Student: The target is the DUF6922 domain-containing protein, from Bacteria.
Target sequence: MTETLLPESLKKYFWDCDFKHLSMKNYAFFICERILNYGDIPSLHWLFTQIDRTFLTEVIINSKNLNDKTRNYWNLILYEP
Starting binder: MTPEERRRAVASAVRRIERLLDPEDRIGRLVAGMQIFQELEDADPADVYIELTSTFTPEEKEELARELLRR
Every structure and every effect discussed here is computed, with predicted complexes scored at the interface between the two chains, and none of it is measured. The first step is P45M, at the start of the binder's helix 3. What does it do?

Tutor: P45M is a poorer predicted binder than the starting design, so Pro45 stays. The proline rests against the target's Lys69, Asn72 and Tyr73. The methionine has no settled position in the model, so those contacts can't be counted on. A likely reason is that a long, flexible side chain is harder to hold in place here than a compact, rigid one.

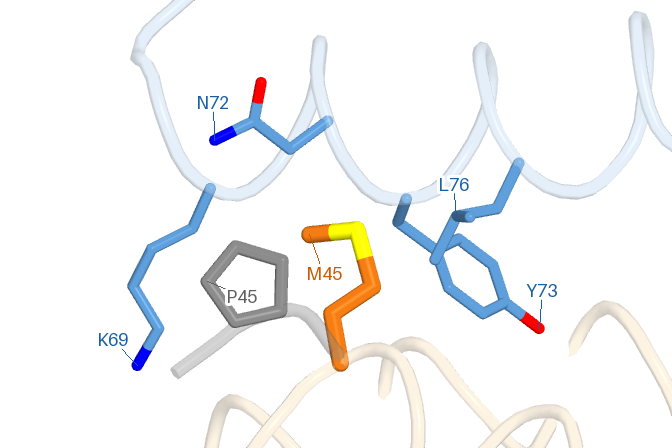
Close-up of P45M, with the old side chain in gray, the new one in orange and the target's Lys69, Asn72, Tyr73 and Leu76 in blue. These views use one predicted model apiece and draw its polar contacts as dashes; only those that persist from model to model count as bonds in the text.

Student: The next step is V31L, in the middle of the binder's helix 2. Both side chains are greasy, so does the size matter?

Tutor: The predicted effect is positive, and V31L becomes part of the best design so far. Val31 touches the target's Ile41, Leu44 and Phe48. Leu31 keeps all three and also reaches His45 and Trp74. The neighboring Leu30 loses its contact with the target's Ile77, but the exchange still comes out ahead. The larger side chain probably covers more of this nonpolar patch.

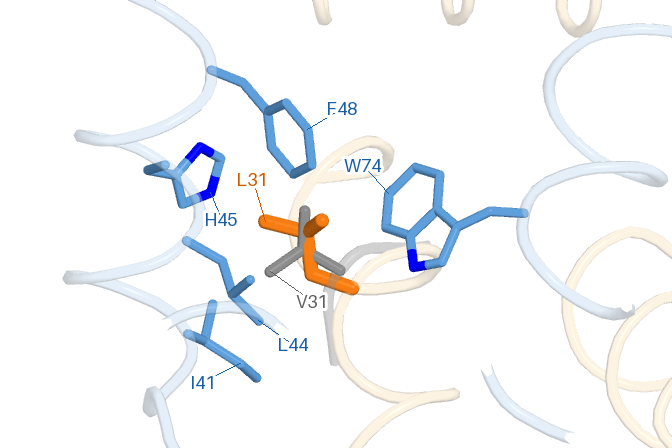
Close-up of V31L with the target's Ile41, Leu44, His45, Phe48 and Trp74.

Student: Now Q35E, also on helix 2. It swaps a neutral polar side chain for a negatively charged one of similar size.

Tutor: By the score it is neither superior nor inferior, so the best design so far keeps Gln35. Both side chains lie against the target's Ile41, and no new contact appears. With size and contact both nearly unchanged, a flat result is unsurprising.

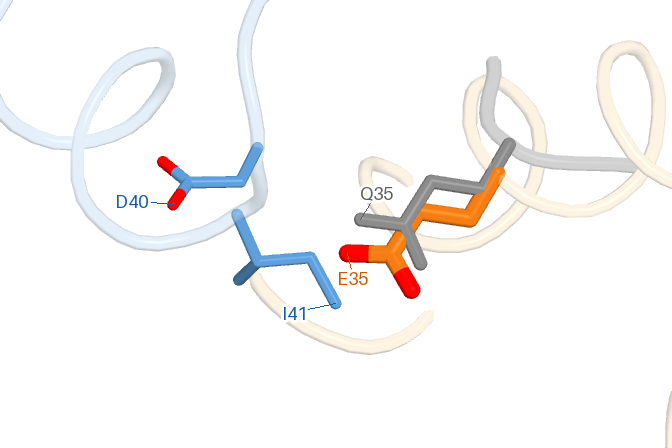
Close-up of Q35E with the target's Asp40 and Ile41.

Student: The next step makes three substitutions together: L30A and L31M on helix 2, and E41I in the loop after it.

Tutor: Together they are predicted to be harmless, but they bring no gain and are not carried forward. Residues 30 and 41 hydrogen-bond to the target's Tyr73 and Lys69 through their backbones, and both bonds survive the change of side chain. Met31 keeps Leu44, His45 and Phe48 but gives up Ile41 and Trp74. That loss may be offset elsewhere in the trio, though the contacts don't show where.

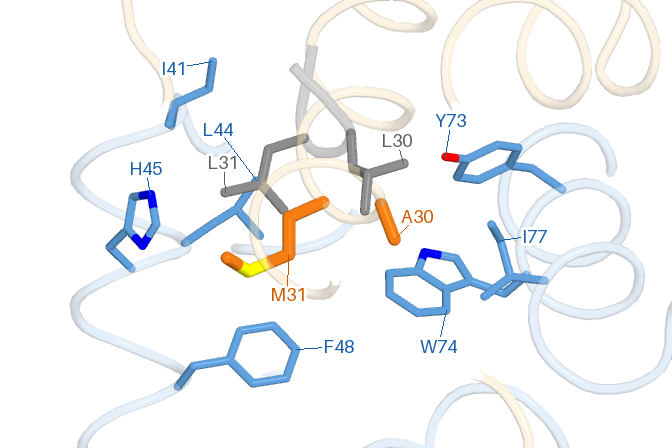
Close-up of L31M and L30A with the target's Ile41, Leu44, His45, Phe48, Tyr73, Trp74 and Ile77.

Student: Position 31 comes up again, this time alone: L31T.

Tutor: L31T scores below the best design so far, and Leu31 stays. Leucine touches five target residues: Ile41, Leu44, His45, Phe48 and Trp74. Threonine is shorter and partly polar, and the model can't place it with confidence. The likely reason is that a small side chain with a hydroxyl group is a poor partner for such a greasy patch.

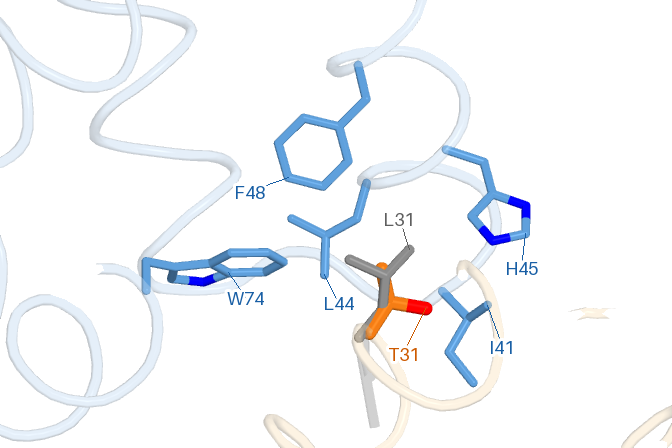
Close-up of L31T with the target's Ile41, Leu44, His45, Phe48 and Trp74.

Student: The next step pairs D25E, in the loop before helix 2, with F37W, near that helix's far end. One adds length and the other a bigger ring.

Tutor: The pair is predicted to be harmful, and by a large margin, so neither is kept. Asp25 hydrogen-bonds to the target's His45, and Phe37 lies against Lys69 and Tyr73. After the step, neither new side chain has a dependable position. Extra size may be hard to fit at one or both sites, but the two were changed together, so the blame can't be divided.

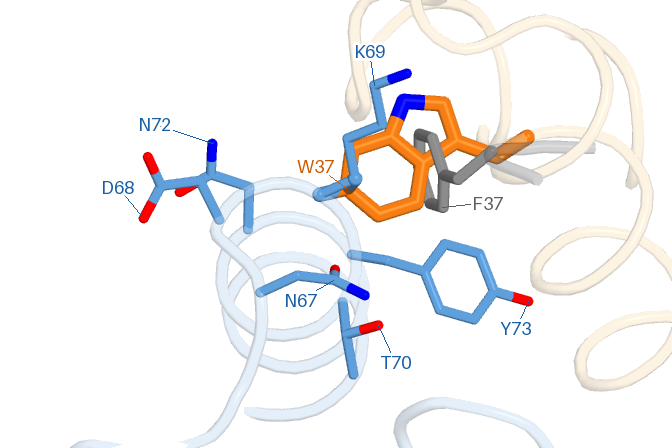
Close-up of F37W with the target's Asn67, Asp68, Lys69, Thr70, Asn72 and Tyr73.

Student: What about R71Y, at the very end of the binder chain?

Tutor: It makes no real difference to the score, and Arg71 remains. The arginine only grazes the target's Thr49, and the tyrosine only grazes Arg53. A residue with so little contact has little to lose or gain.

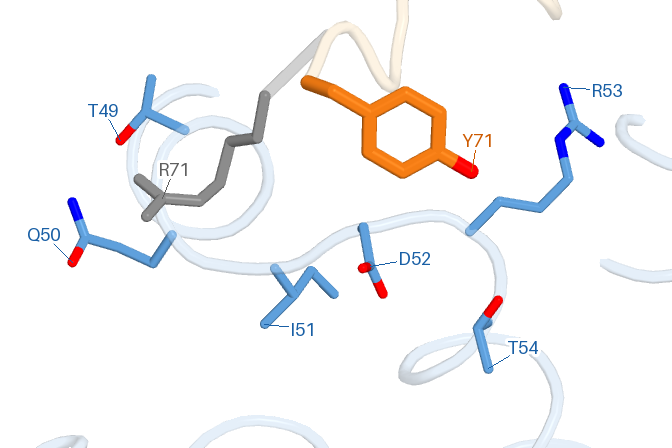
Close-up of R71Y with the target's Thr49, Gln50, Ile51, Asp52, Arg53 and Thr54.

Student: The next step puts M34Q and F37M together on helix 2. The first trades a greasy side chain for a polar one, which sounds risky beside Leu44 and Trp74.

Tutor: The pair is a better predicted binder, and both substitutions join the best design so far. Met34 touches the target's Leu44, Thr70, Tyr73 and Trp74. Gln34 keeps Leu44 and Thr70, and it adds hydrogen bonds to Thr70, to Trp74 and to the backbone of Leu36 and Asn37. Met37 still lies against Lys69 and Tyr73, and its own backbone now bonds to Lys69. The new hydrogen bonds probably help, but the step can't say which substitution matters more.

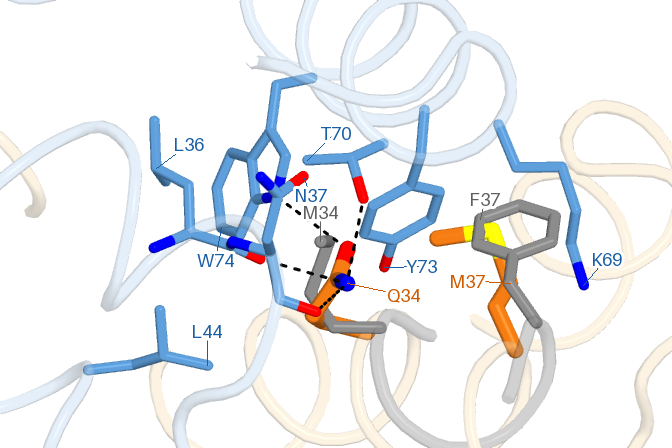
Close-up of M34Q and F37M with the target's Leu36, Asn37, Leu44, Lys69, Thr70, Tyr73 and Trp74.

Student: Next is Y49I, on helix 3, which gives up an aromatic ring for a branched nonpolar side chain.

Tutor: Y49I is inferior by the score, so Tyr49 stays. The contact list doesn't explain it: both side chains touch the target's Tyr73, Leu76 and Ile77, and the binder's Gln35 even gains a hydrogen bond to the backbone of Ile41. One possible reason is that tyrosine's larger aromatic surface suits this spot better, even against the same neighbors.

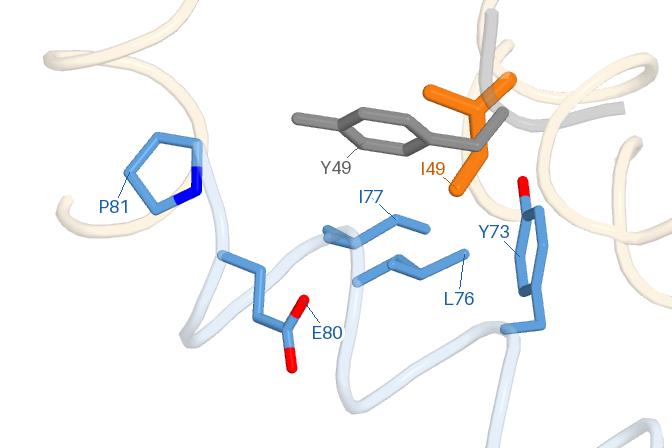
Close-up of Y49I with the target's Tyr73, Leu76, Ile77, Glu80 and Pro81.

Student: Then L21I and Q38L come together. Residue 21 is in a loop, and residue 38 is near the end of helix 2.

Tutor: The score barely moves, and the best design so far is unchanged. Ile21 makes firmer contact with the target's Ile41 than Leu21 does. Leu38 still touches Tyr38 of the target, but it loses the hydrogen bonds that Gln38 makes to the backbone of Tyr38 and Gly39. A nonpolar side chain can't make such bonds. Gains elsewhere, including a bond from the binder's Asp25 to His45, may balance the loss.

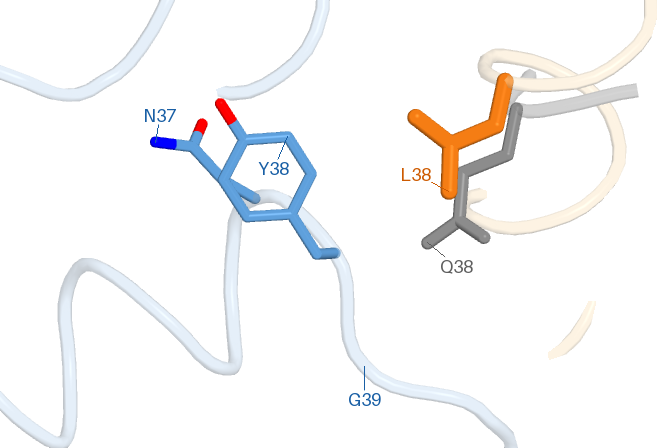
Close-up of Q38L with the target's Asn37, Tyr38 and Gly39.

Student: Now three at once: M37A on helix 2, with V48N and Y49I on helix 3.

Tutor: This trio scores far below the best design so far, and none of it is kept. Met37, Val48 and Tyr49 all touch the target's Tyr73, and none of their replacements has a reliable position in the model. Y49I is already predicted to be harmful alone. The other two can't be judged separately, though less nonpolar surface around Tyr73 is a plausible part of the problem.

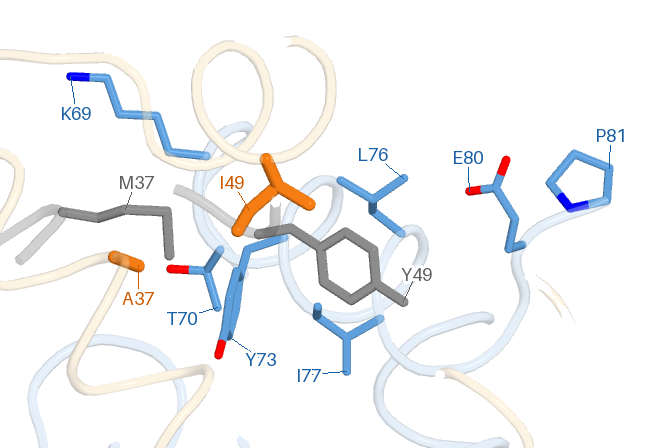
Close-up of Y49I and M37A with the target's Lys69, Thr70, Tyr73, Leu76, Ile77, Glu80 and Pro81.

Student: The next step brings in two tryptophans: A43W, in the loop before helix 3, and L69W, on helix 4.

Tutor: The predicted effect is negative, so Ala43 and Leu69 stay. Trp69 reaches the target's Leu78 but loses Ile51, while keeping Phe48, Asp52, Arg53 and Leu56. The backbone at Trp43 bonds to Lys69, but the backbones of Met37 and Leu40 lose their bonds to that same residue. Fitting in such bulk may disturb the surroundings, and the step doesn't show which tryptophan costs more.

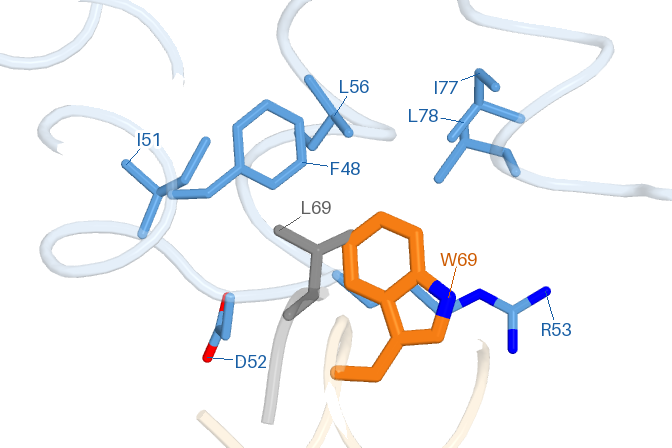
Close-up of L69W with the target's Phe48, Ile51, Asp52, Arg53, Leu56, Ile77 and Leu78.

Student: And P45E with L69E? Each puts a negative charge near a positive one, at the target's Lys69 and Arg53.

Tutor: Even so, the pair is a poorer predicted binder and is dropped. Glu45 keeps Pro45's contacts with Lys69, Asn72 and Tyr73, and adds a hydrogen bond to Asn72. Glu69 only brushes Arg53, where Leu69 touches Phe48, Ile51, Asp52, Arg53 and Leu56. Losing that nonpolar contact is the likelier cause, but the two substitutions aren't tested apart.

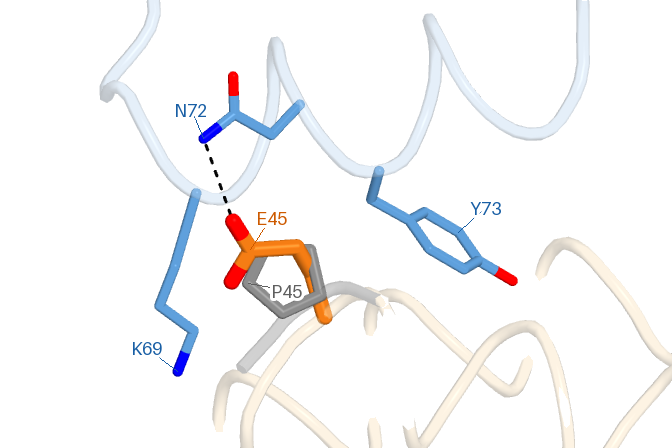
Close-up of P45E with the target's Lys69, Asn72 and Tyr73.

Student: The next trio is Q34F on helix 2, L52I on helix 3 and L69Q on helix 4.

Tutor: It is predicted to be strongly harmful, and the best design so far stands. Phe34 lies against the target's Leu44, Thr70, Tyr73 and Trp74, but it can't replace Gln34's side-chain hydrogen bonds. Gln69 keeps only Arg53. Residue 52 grazes Tyr73 either way. Lost hydrogen bonds at 34 and lost nonpolar contact at 69 may both contribute, in shares this step can't settle.

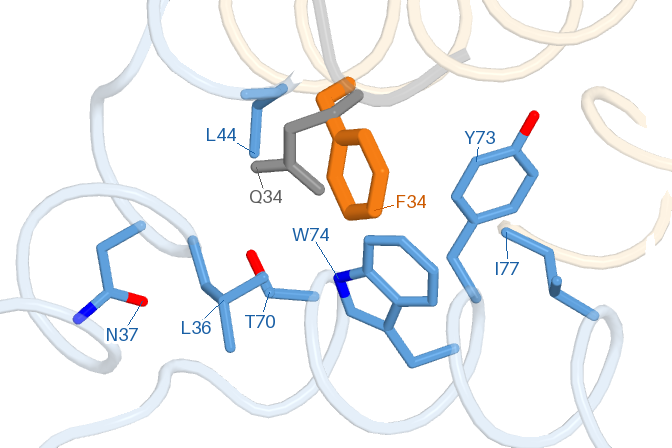
Close-up of Q34F with the target's Leu36, Asn37, Leu44, Thr70, Tyr73, Trp74 and Ile77.

Student: Next is G28A, on helix 2. It adds just one methyl group.

Tutor: G28A scores above the best design so far and is carried forward. The contacts don't explain why: Gly28 lightly touches the target's Ile41 and His45, and Ala28 lightly touches only Ile41. The reason may lie within the binder, since alanine generally suits a helix better than flexible glycine does.

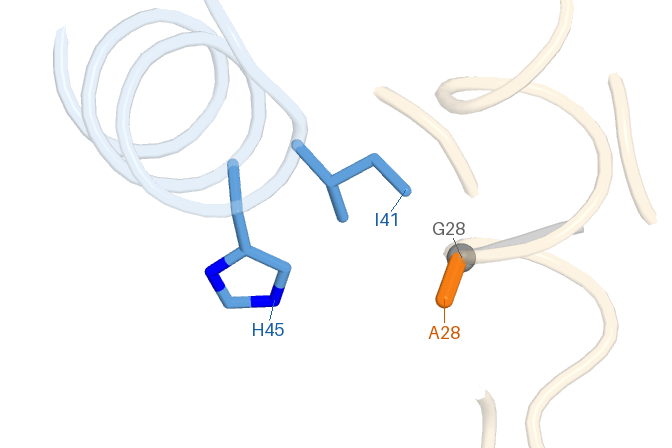
Close-up of G28A with the target's Ile41 and His45.

Student: Q35E returns, now with L64V and A65V on helix 4.

Tutor: This time the step is superior by the score, and all three are kept. Glu35 sits against the target's Asp40 and Ile41 and hydrogen-bonds to the backbone of Ile41. Val65, larger than alanine, rests on Ile77. Residue 64 has no steady contact with the target before or after. Q35E alone made no difference in an earlier background, so the gain can't be credited to it, or to either valine.

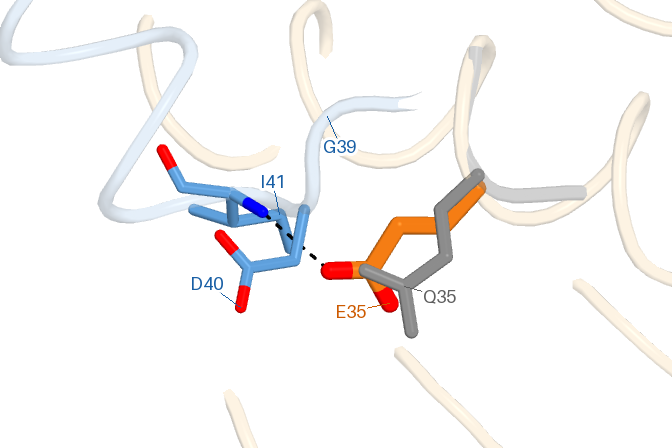
Close-up of Q35E with the target's Gly39, Asp40 and Ile41.

Student: What does A46L, on helix 3, do to that design?

Tutor: It leaves the score about where it was, so Ala46 stays. Leu46 makes fuller contact with the target's Leu76 than alanine does, yet that extra nonpolar contact brings no predicted gain.

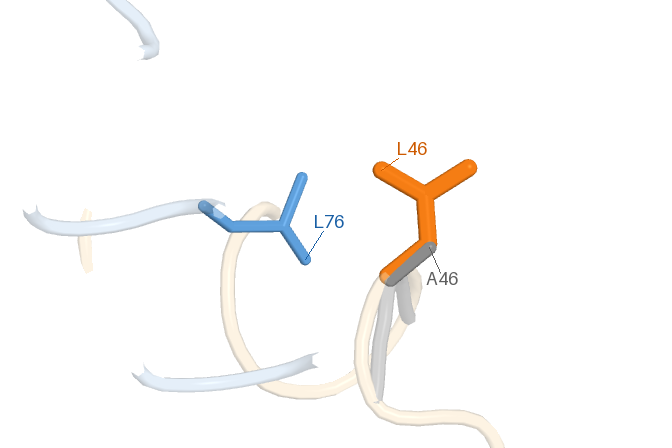
Close-up of A46L with the target's Leu76.

Student: So which design is the overall best, and how far is it from the start?

Tutor: It is the one carrying G28A, V31L, M34Q, Q35E, F37M, L64V and A65V, and it is a far better predicted binder than the starting design.
Final design: MTPEERRRAVASAVRRIERLLDPEDRIARLLAGQEIMQELEDADPADVYIELTSTFTPEEKEEVVRELLRR

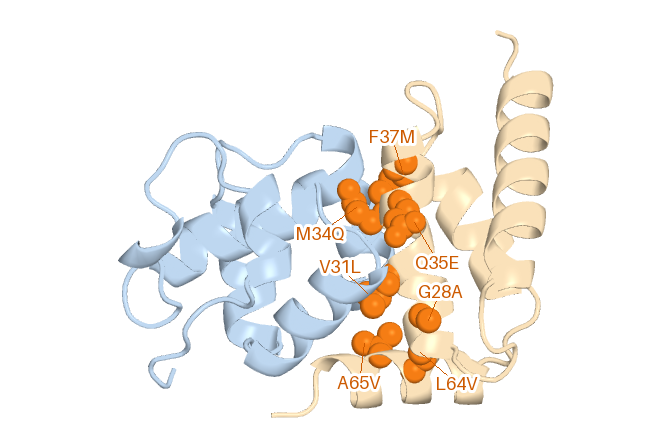
The whole final complex, with the target in pale blue, the binder in pale orange and the side chains that differ from the start as orange spheres.

Student: What does this target want from a binder, then?

Tutor: The predictions favor a nonpolar core with hydrogen bonds around it. At position 31, leucine suits the patch formed by the target's Ile41, Leu44, His45, Phe48 and Trp74. Valine and threonine both score lower there, while methionine is tolerated in company. Position 34 favors glutamine, which can bond to Thr70 and to the backbone of Leu36 and Asn37, though its gain arrived together with F37M.

Around the target's Tyr73, the predictions favor keeping Pro45 and Tyr49, since P45M and Y49I each lose ground alone. Met37 and Val48 also belong to this group, but the evidence for them comes only from combined steps. At position 69, leucine looks best: tryptophan, glutamate and glutamine all appear in losing combinations, though none is tested alone. Alanine at 28 is favored for reasons the contacts don't show, and Glu35 and Val65 are worth keeping as part of a winning trio.

What to avoid is a short or polar side chain facing the patch at 31, and probably charge at 69. New contacts are no guarantee either, as A46L shows.